# Mutating a minibinder against molybdopterin-guanine dinucleotide biosynthesis protein A

The target is molybdopterin-guanine dinucleotide biosynthesis protein A from Actinomycetes, or possibly one domain of it. The site combines helices and loops from near both ends of its chain.

Target sequence: MTDLAAVVLAGGSARRMSGVDKPMLPVGGRPLLHRALAAVAGADPVVVVGPVRDGITGVHWAREDPPGGGPVAAVAAGLRHVSASRVVLLAGDLAGVTPSTVERLAVALGDTDGALLTDDTGRRQWLIGVWRTASLRAALPAEPHGAALRRVLGHLEIVEVPAAPGECADVDTPQDLDRLV

The binder has 70 residues and meets the target through three helices.

Starting sequence: MSEYERNLQIVLDNLKNPNLSEDQYVDLYNIFKITVIGAKDAGVDMEPRIRELLMQSKPYLWEWLVRREQ

Predicted structure:
Amino acid sequence: MTDLAAVVLAGGSARRMSGVDKPMLPVGGRPLLHRALAAVAGADPVVVVGPVRDGITGVHWAREDPPGGGPVAAVAAGLRHVSASRVVLLAGDLAGVTPSTVERLAVALGDTDGALLTDDTGRRQWLIGVWRTASLRAALPAEPHGAALRRVLGHLEIVEVPAAPGECADVDTPQDLDRLV
Amino acid sequence: MSEYERNLQIVLDNLKNPNLSEDQYVDLYNIFKITVIGAKDAGVDMEPRIRELLMQSKPYLWEWLVRREQ
């Protein structure tokens, strides 16, 4: 029995600027959301917060009410289905997260409130982390709509874990673009 | 039209907007990168229309990335 759940955010914020449903973008013959789910395959339950998408089974679907309330509202909605002592918070549109990513974060968590990745500029990745559920739940505001994760969770005891290349949705250098295309 | 072509066309159309914010560039670059990786994985990245869209988008993204470094 694992004592780890996951909340994967795959809601409306992924579509707000371009109209593209980023969690459903295909890489390696499968949508990015499938990669996020593979990374948390050891978690039970796995809650996906967002509209139901065809071809995804074995998860619990949740939505914030009203939809589009932002990441804190989405996390709050997902946590209603979590009783495990630890919970993964993960964006559903990341190409480079793996089970090893989650394992490193779970180990780093230790006795703290949370562990999250930092990118190559040191910026905290609030939706690539493992959290103590009780700490996360206690930090959530009564009115989560429009709140930012940084402001809600920033006071917690957090371990920063440097990301491996590609684990974050980070902006590259011009040289990275040249290698890509 | 494949989904790769459609998504790359969306990226290119948006990149032509001279008033894009930093957040918009980050989002468009992320979509571009993921789509290129997906197209390579599917073996379609060298198809003429996909290549055309990549080559048209690249100068916009290059210019932005250079500005960011400075």

All structures and binding outcomes here are computer predictions, not measurements. Each design is compared with the parent sequence, the best one so far. Mutations are always in the binder, and target residues are identified as such.

## p.Tyr29Glu and p.Lys33Met

Together, p.Tyr29Glu and p.Lys33Met are predicted to be very harmful. In the parent's second helix, Tyr29 hydrogen-bonds to target Asp172, while Lys33 forms a salt bridge with it and rests against target Leu180. The mutant cannot be placed reliably, plausibly because that aspartate loses both partners and faces another negative charge. The starting sequence stays.

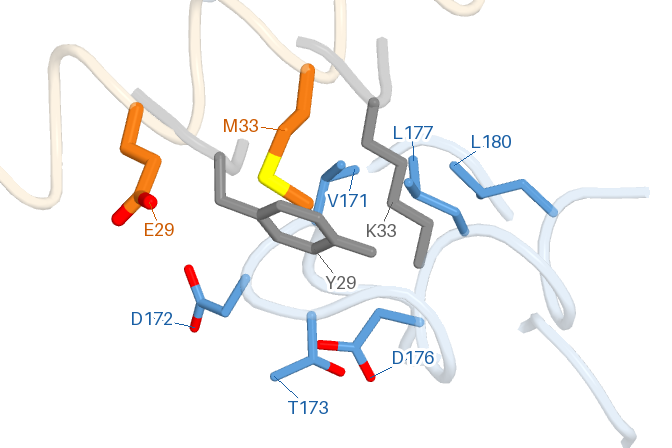
The p.Lys33Met and p.Tyr29Glu mutations near target Asp172 and Leu180, with old side chains gray, new ones orange and target residues blue. These views use one predicted model apiece and draw its polar contacts as dashes; a bond that most other predictions lack is treated as absent in the text.

## p.Asp27Glu and p.Trp62Arg

With p.Asp27Glu and p.Trp62Arg, the modelled interface improves. In helix 2, the longer Glu27 keeps the salt bridge to target Lys22 and the contact with target Met17, and also reaches target Ala14. In helix 3, Arg62 lies against target Pro174 and Leu177 as tryptophan did, but turns simple contact with target Asp178 into a salt bridge. Either mutation could explain the gain, and both are carried forward.

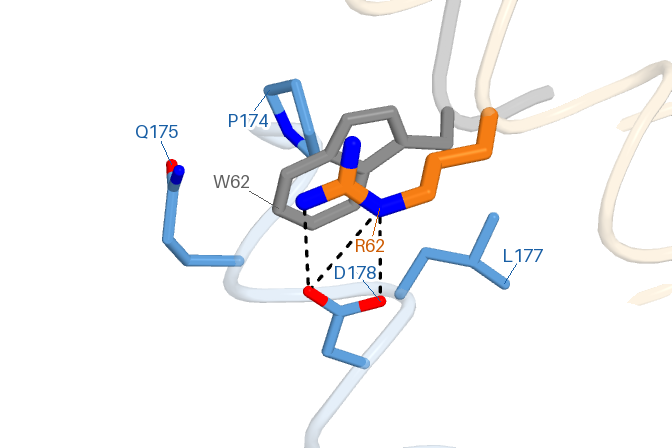
The p.Trp62Arg mutation beside target Pro174, Leu177 and Asp178.

## p.Val26Thr, p.Asn30Gln and p.Met46Glu

The design carrying p.Val26Thr, p.Asn30Gln and p.Met46Glu is superior by the score. Asn30 in helix 2 only grazes target Lys22, whereas glutamine, one carbon longer, packs against it and forms a hydrogen bond. Position 26 in the same helix and position 46 in a loop make no lasting target contact before or after. Gln30 offers the most visible explanation, but it is not tested alone. All three join the parent sequence.

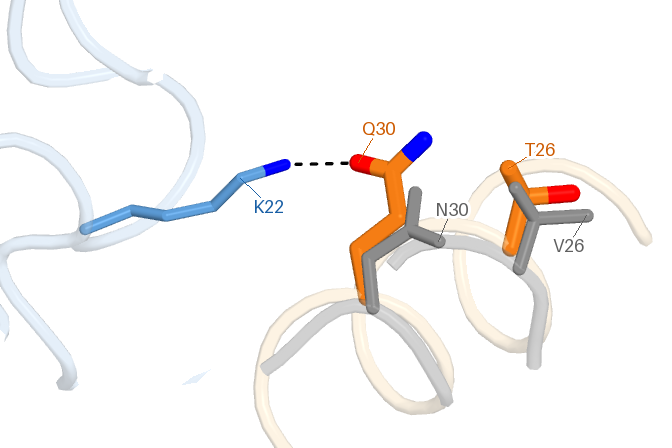
The p.Asn30Gln and p.Val26Thr mutations with target Lys22.

## p.Lys40Arg and p.Leu65Ala

After p.Lys40Arg and p.Leu65Ala, the modelled interface deteriorates sharply. Arg40 in helix 2 preserves lysine's packing and backbone hydrogen bond with target Leu180. In helix 3, Ala65 still touches target Thr173 and Pro174 but falls short of target Leu177. Losing that hydrophobic contact is the likelier cause, although the arginine may contribute. Neither mutation is kept.

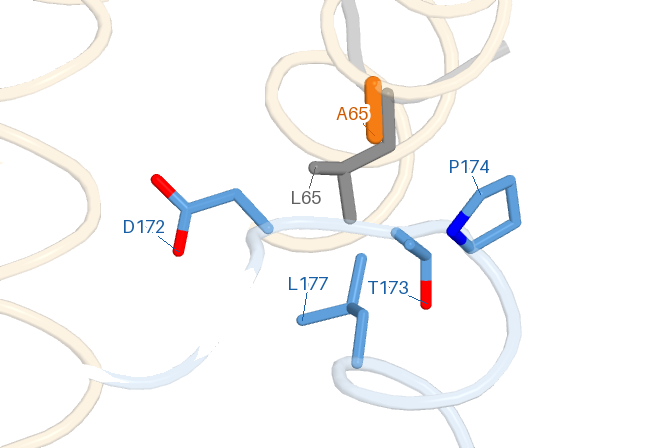
The p.Leu65Ala mutation beside target Thr173, Pro174 and Leu177.

## p.Gln30Glu, p.Ile31Ala and p.Leu65Glu

Combining p.Gln30Glu, p.Ile31Ala and p.Leu65Glu gives a design far inferior by the score. In the parent, Gln30 hydrogen-bonds to target Lys22, Ile31 nestles against target Val20, Lys22 and Leu25, and Leu65 covers the patch around target Leu177. No dependable complex emerges for the mutant. Shrinking one hydrophobic side chain and charging another may undermine both parts of the site. The parent stands.

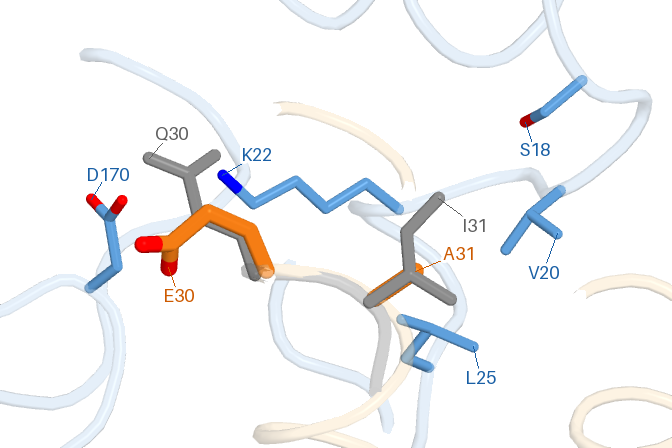
The p.Ile31Ala and p.Gln30Glu mutations near target Val20, Lys22 and Leu25.

## p.Ile31Pro, p.Ile34Arg and p.Asp41Pro

The set p.Ile31Pro, p.Ile34Arg and p.Asp41Pro is predicted to be severely harmful. The parent's isoleucines together cover target Val20, Lys22, Leu25 and Leu32, and Asp41 hydrogen-bonds to the backbone of target Gly28. The mutant's placement is too uncertain to read contacts from. Proline lacks the backbone hydrogen that helices rely on and may distort helix 2, while arginine brings charge to a largely oily surface. All three are discarded.

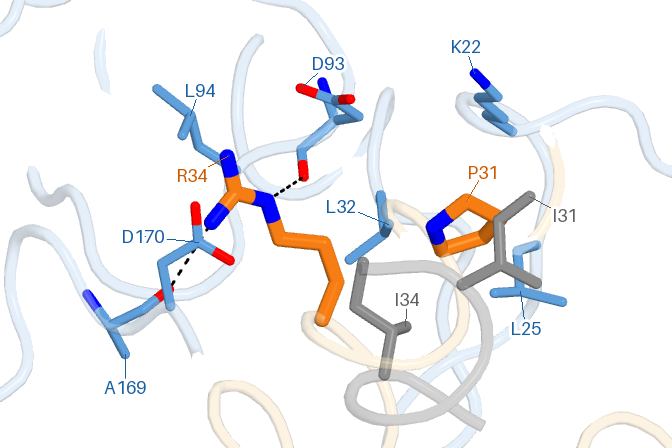
The p.Ile34Arg and p.Ile31Pro mutations near target Lys22, Leu25 and Leu32.

## p.Ile10Val, p.Leu65Tyr and p.Glu69Leu

With p.Ile10Val, p.Leu65Tyr and p.Glu69Leu, the modelled interface deteriorates greatly. Val10 in helix 1 retains the contact with target Val20, but in helix 3, Tyr65 loses target Leu177 and Leu69 loses target Pro174. Arg62's packing and Tyr29's hydrogen bond also disappear. Perhaps the bulky ring fits poorly and displaces its neighbours, though the effects cannot be separated. The parent is retained.

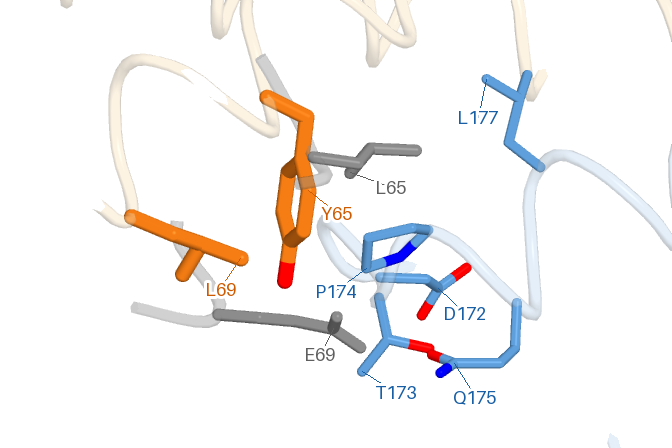
The p.Leu65Tyr and p.Glu69Leu mutations beside target Thr173, Pro174 and Leu177.

## p.Tyr4Leu, p.Arg51Lys and p.Val66Phe

Making p.Tyr4Leu, p.Arg51Lys and p.Val66Phe is predicted to be harmless, with no clear gain. Leu4 in helix 1 gives up tyrosine's contact with target Pro26. In helix 3, Lys51 loses a glancing touch on target Val181, and Phe66 meets target Pro174 as valine does. These positions appear tolerant, but the mutations are not adopted.

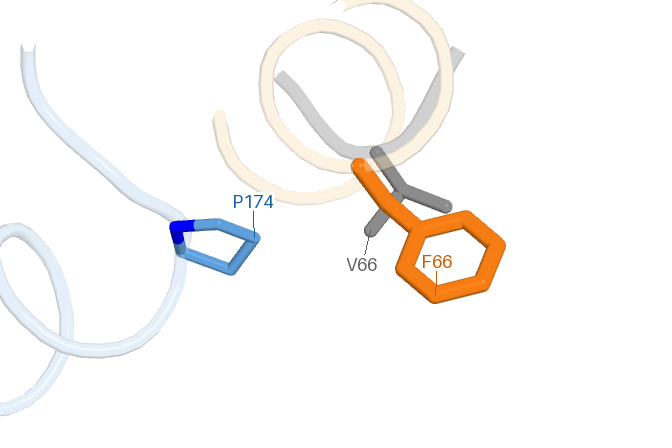
The p.Val66Phe mutation next to target Pro174.

## p.Thr35Ile

On its own, p.Thr35Ile is predicted to be helpful. Threonine at this helix 2 position hardly reaches target Leu25, while isoleucine packs against it. Trading a hydroxyl for more hydrocarbon probably suits that nonpolar neighbour. Contacts also shift elsewhere: Val36 gains packing and Lys58 a backbone hydrogen bond with target Val181, while Lys40 and Leu54 lose packing. Ile35 enters the parent sequence.

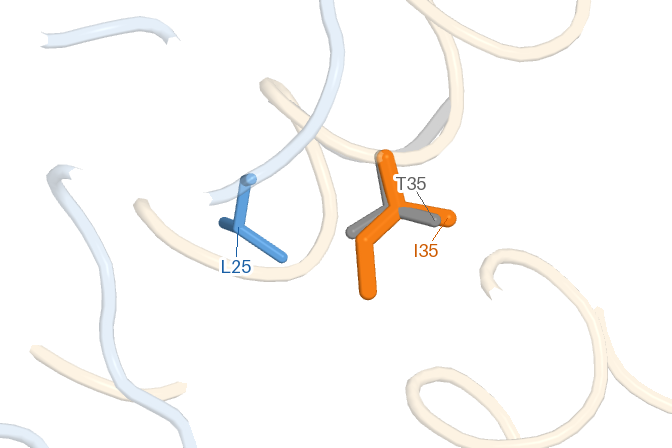
The p.Thr35Ile mutation next to target Leu25.

## p.Glu3Gln, p.Gln30Glu and p.Arg62Lys

A design with p.Glu3Gln, p.Gln30Glu and p.Arg62Lys is about level with the parent by the score. Gln3 still touches target Pro26, and Lys62 preserves arginine's packing and its salt bridge to target Asp178. Glu30 loses the hydrogen bond to target Lys22, suggesting that this bond is dispensable and that the earlier Glu30 design suffered mainly from its other mutations. The parent is unchanged.

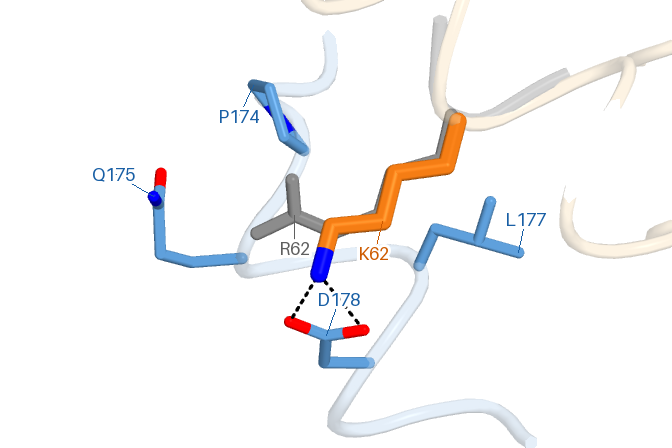
The p.Arg62Lys mutation beside target Pro174, Leu177 and Asp178.

## p.Val36Gly, p.Arg62Lys and p.Leu65Arg

Introducing p.Val36Gly, p.Arg62Lys and p.Leu65Arg is predicted to be very harmful. Gly36 in helix 2 surrenders most of valine's contact with target Leu180 and Val181. Arg65 hydrogen-bonds to the backbone of target Pro174 but leaves target Thr173 and Leu177, and Lys62 keeps only its salt bridge. Tyr29 and Lys33 also lose their bonds to target Asp172. Since Lys62 is tolerated in the previous design, the lost hydrophobic side chains are the likelier cause. Nothing carries forward.

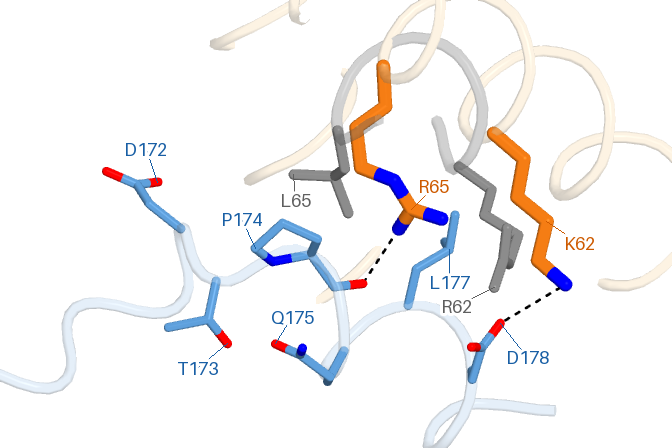
The p.Leu65Arg and p.Arg62Lys mutations near target Pro174, Leu177 and Asp178.

## p.Arg68Lys

The mutation p.Arg68Lys leaves the modelled interface about as good as before. Arg68 in helix 3 hydrogen-bonds to the backbone of target Asp172, whereas the shorter lysine finds no consistent partner. That bond apparently adds little. The parent keeps its arginine.

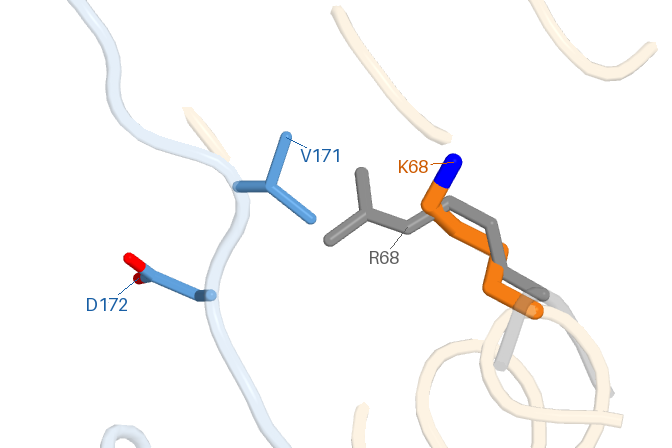
The p.Arg68Lys mutation near target Val171 and Asp172.

## p.Glu3Gln

Taken alone, p.Glu3Gln is predicted to be harmless but no real help. Both side chains lean on target Pro26 from helix 1, and their similar shape may matter more than their different charge. Glu3 stays.

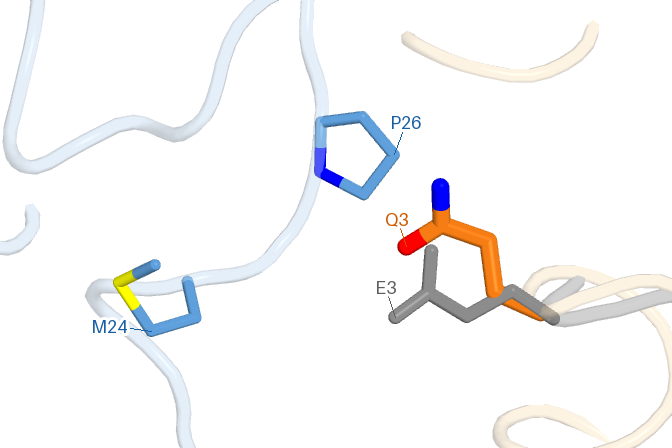
The p.Glu3Gln mutation beside target Met24 and Pro26.

## p.Asn7Glu and p.Lys33Asp

Pairing p.Asn7Glu with p.Lys33Asp yields a design far inferior by the score. Glu7 in helix 1 keeps asparagine's contact with target Leu25, though Asn14 loses its hydrogen bond to the backbone of target Ser18. Asp33 still touches target Leu180, but the salt bridge to target Asp172 is gone. Repulsion between these aspartates is a reasonable explanation, without ruling out Glu7. Both mutations are dropped.

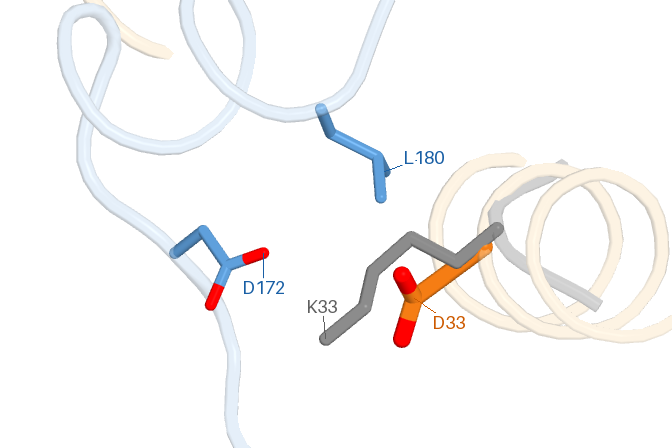
The p.Lys33Asp mutation with target Asp172 and Leu180.

## p.Glu27Phe and p.Lys58Ile

Under p.Glu27Phe and p.Lys58Ile, the modelled interface deteriorates steeply. Phe27 keeps target Met17 but loses target Ala14 and the salt bridge to target Lys22. In helix 3, Ile58 merely touches target Val181, giving up lysine's backbone hydrogen bond there, its packing on target Leu177 and its salt bridge to target Asp178. Each mutation removes a charge pair, so either could be responsible. Neither is kept.

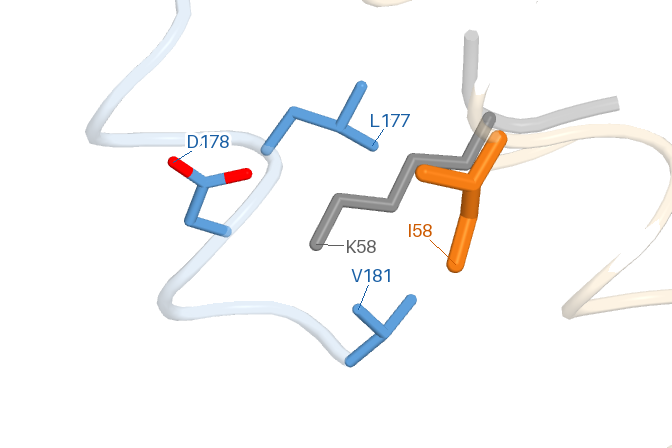
The p.Lys58Ile mutation beside target Leu177, Asp178 and Val181.

## The resulting design

The best design carries p.Val26Thr, p.Asp27Glu, p.Asn30Gln, p.Thr35Ile, p.Met46Glu and p.Trp62Arg. It is far superior to the start by the score, and its interface is predicted with confidence.

Final sequence: MSEYERNLQIVLDNLKNPNLSEDQYTELYQIFKIIVIGAKDAGVDEEPRIRELLMQSKPYLREWLVRREQ

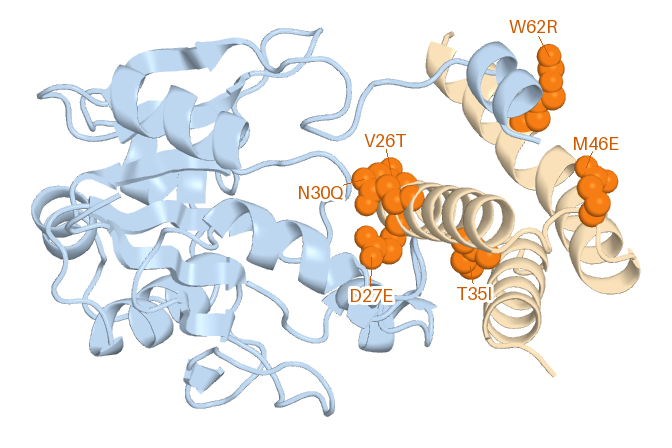
The whole final complex, with the target pale blue, the binder pale orange and side chains that differ from the start as orange spheres.

## What this target wants from a binder

The predictions favor an interface carried by binder helices 2 and 3, with branched hydrophobic side chains on two patches. Ile31, Ile34 and Ile35 cover the region around target Val20 and Leu25, with Ile35 the only gain traced to a single mutation. Val36 and Leu65 cover the region around target Leu177 and Leu180. Every design replacing Leu65 fares much worse, although each also carries other mutations.

Around these patches, the predictions favor complementary charges: an acid at binder position 27 for target Lys22, lysine at 33 alongside Tyr29 for target Asp172, and long, positive side chains at 58 and 62 for target Asp178. Binder positions 3, 4, 30, 51, 66 and 68 look more forgiving. The changes to avoid, by these predictions, are removing or reversing the paired charges, shrinking or charging the hydrophobic side chains, and putting proline or glycine into helix 2.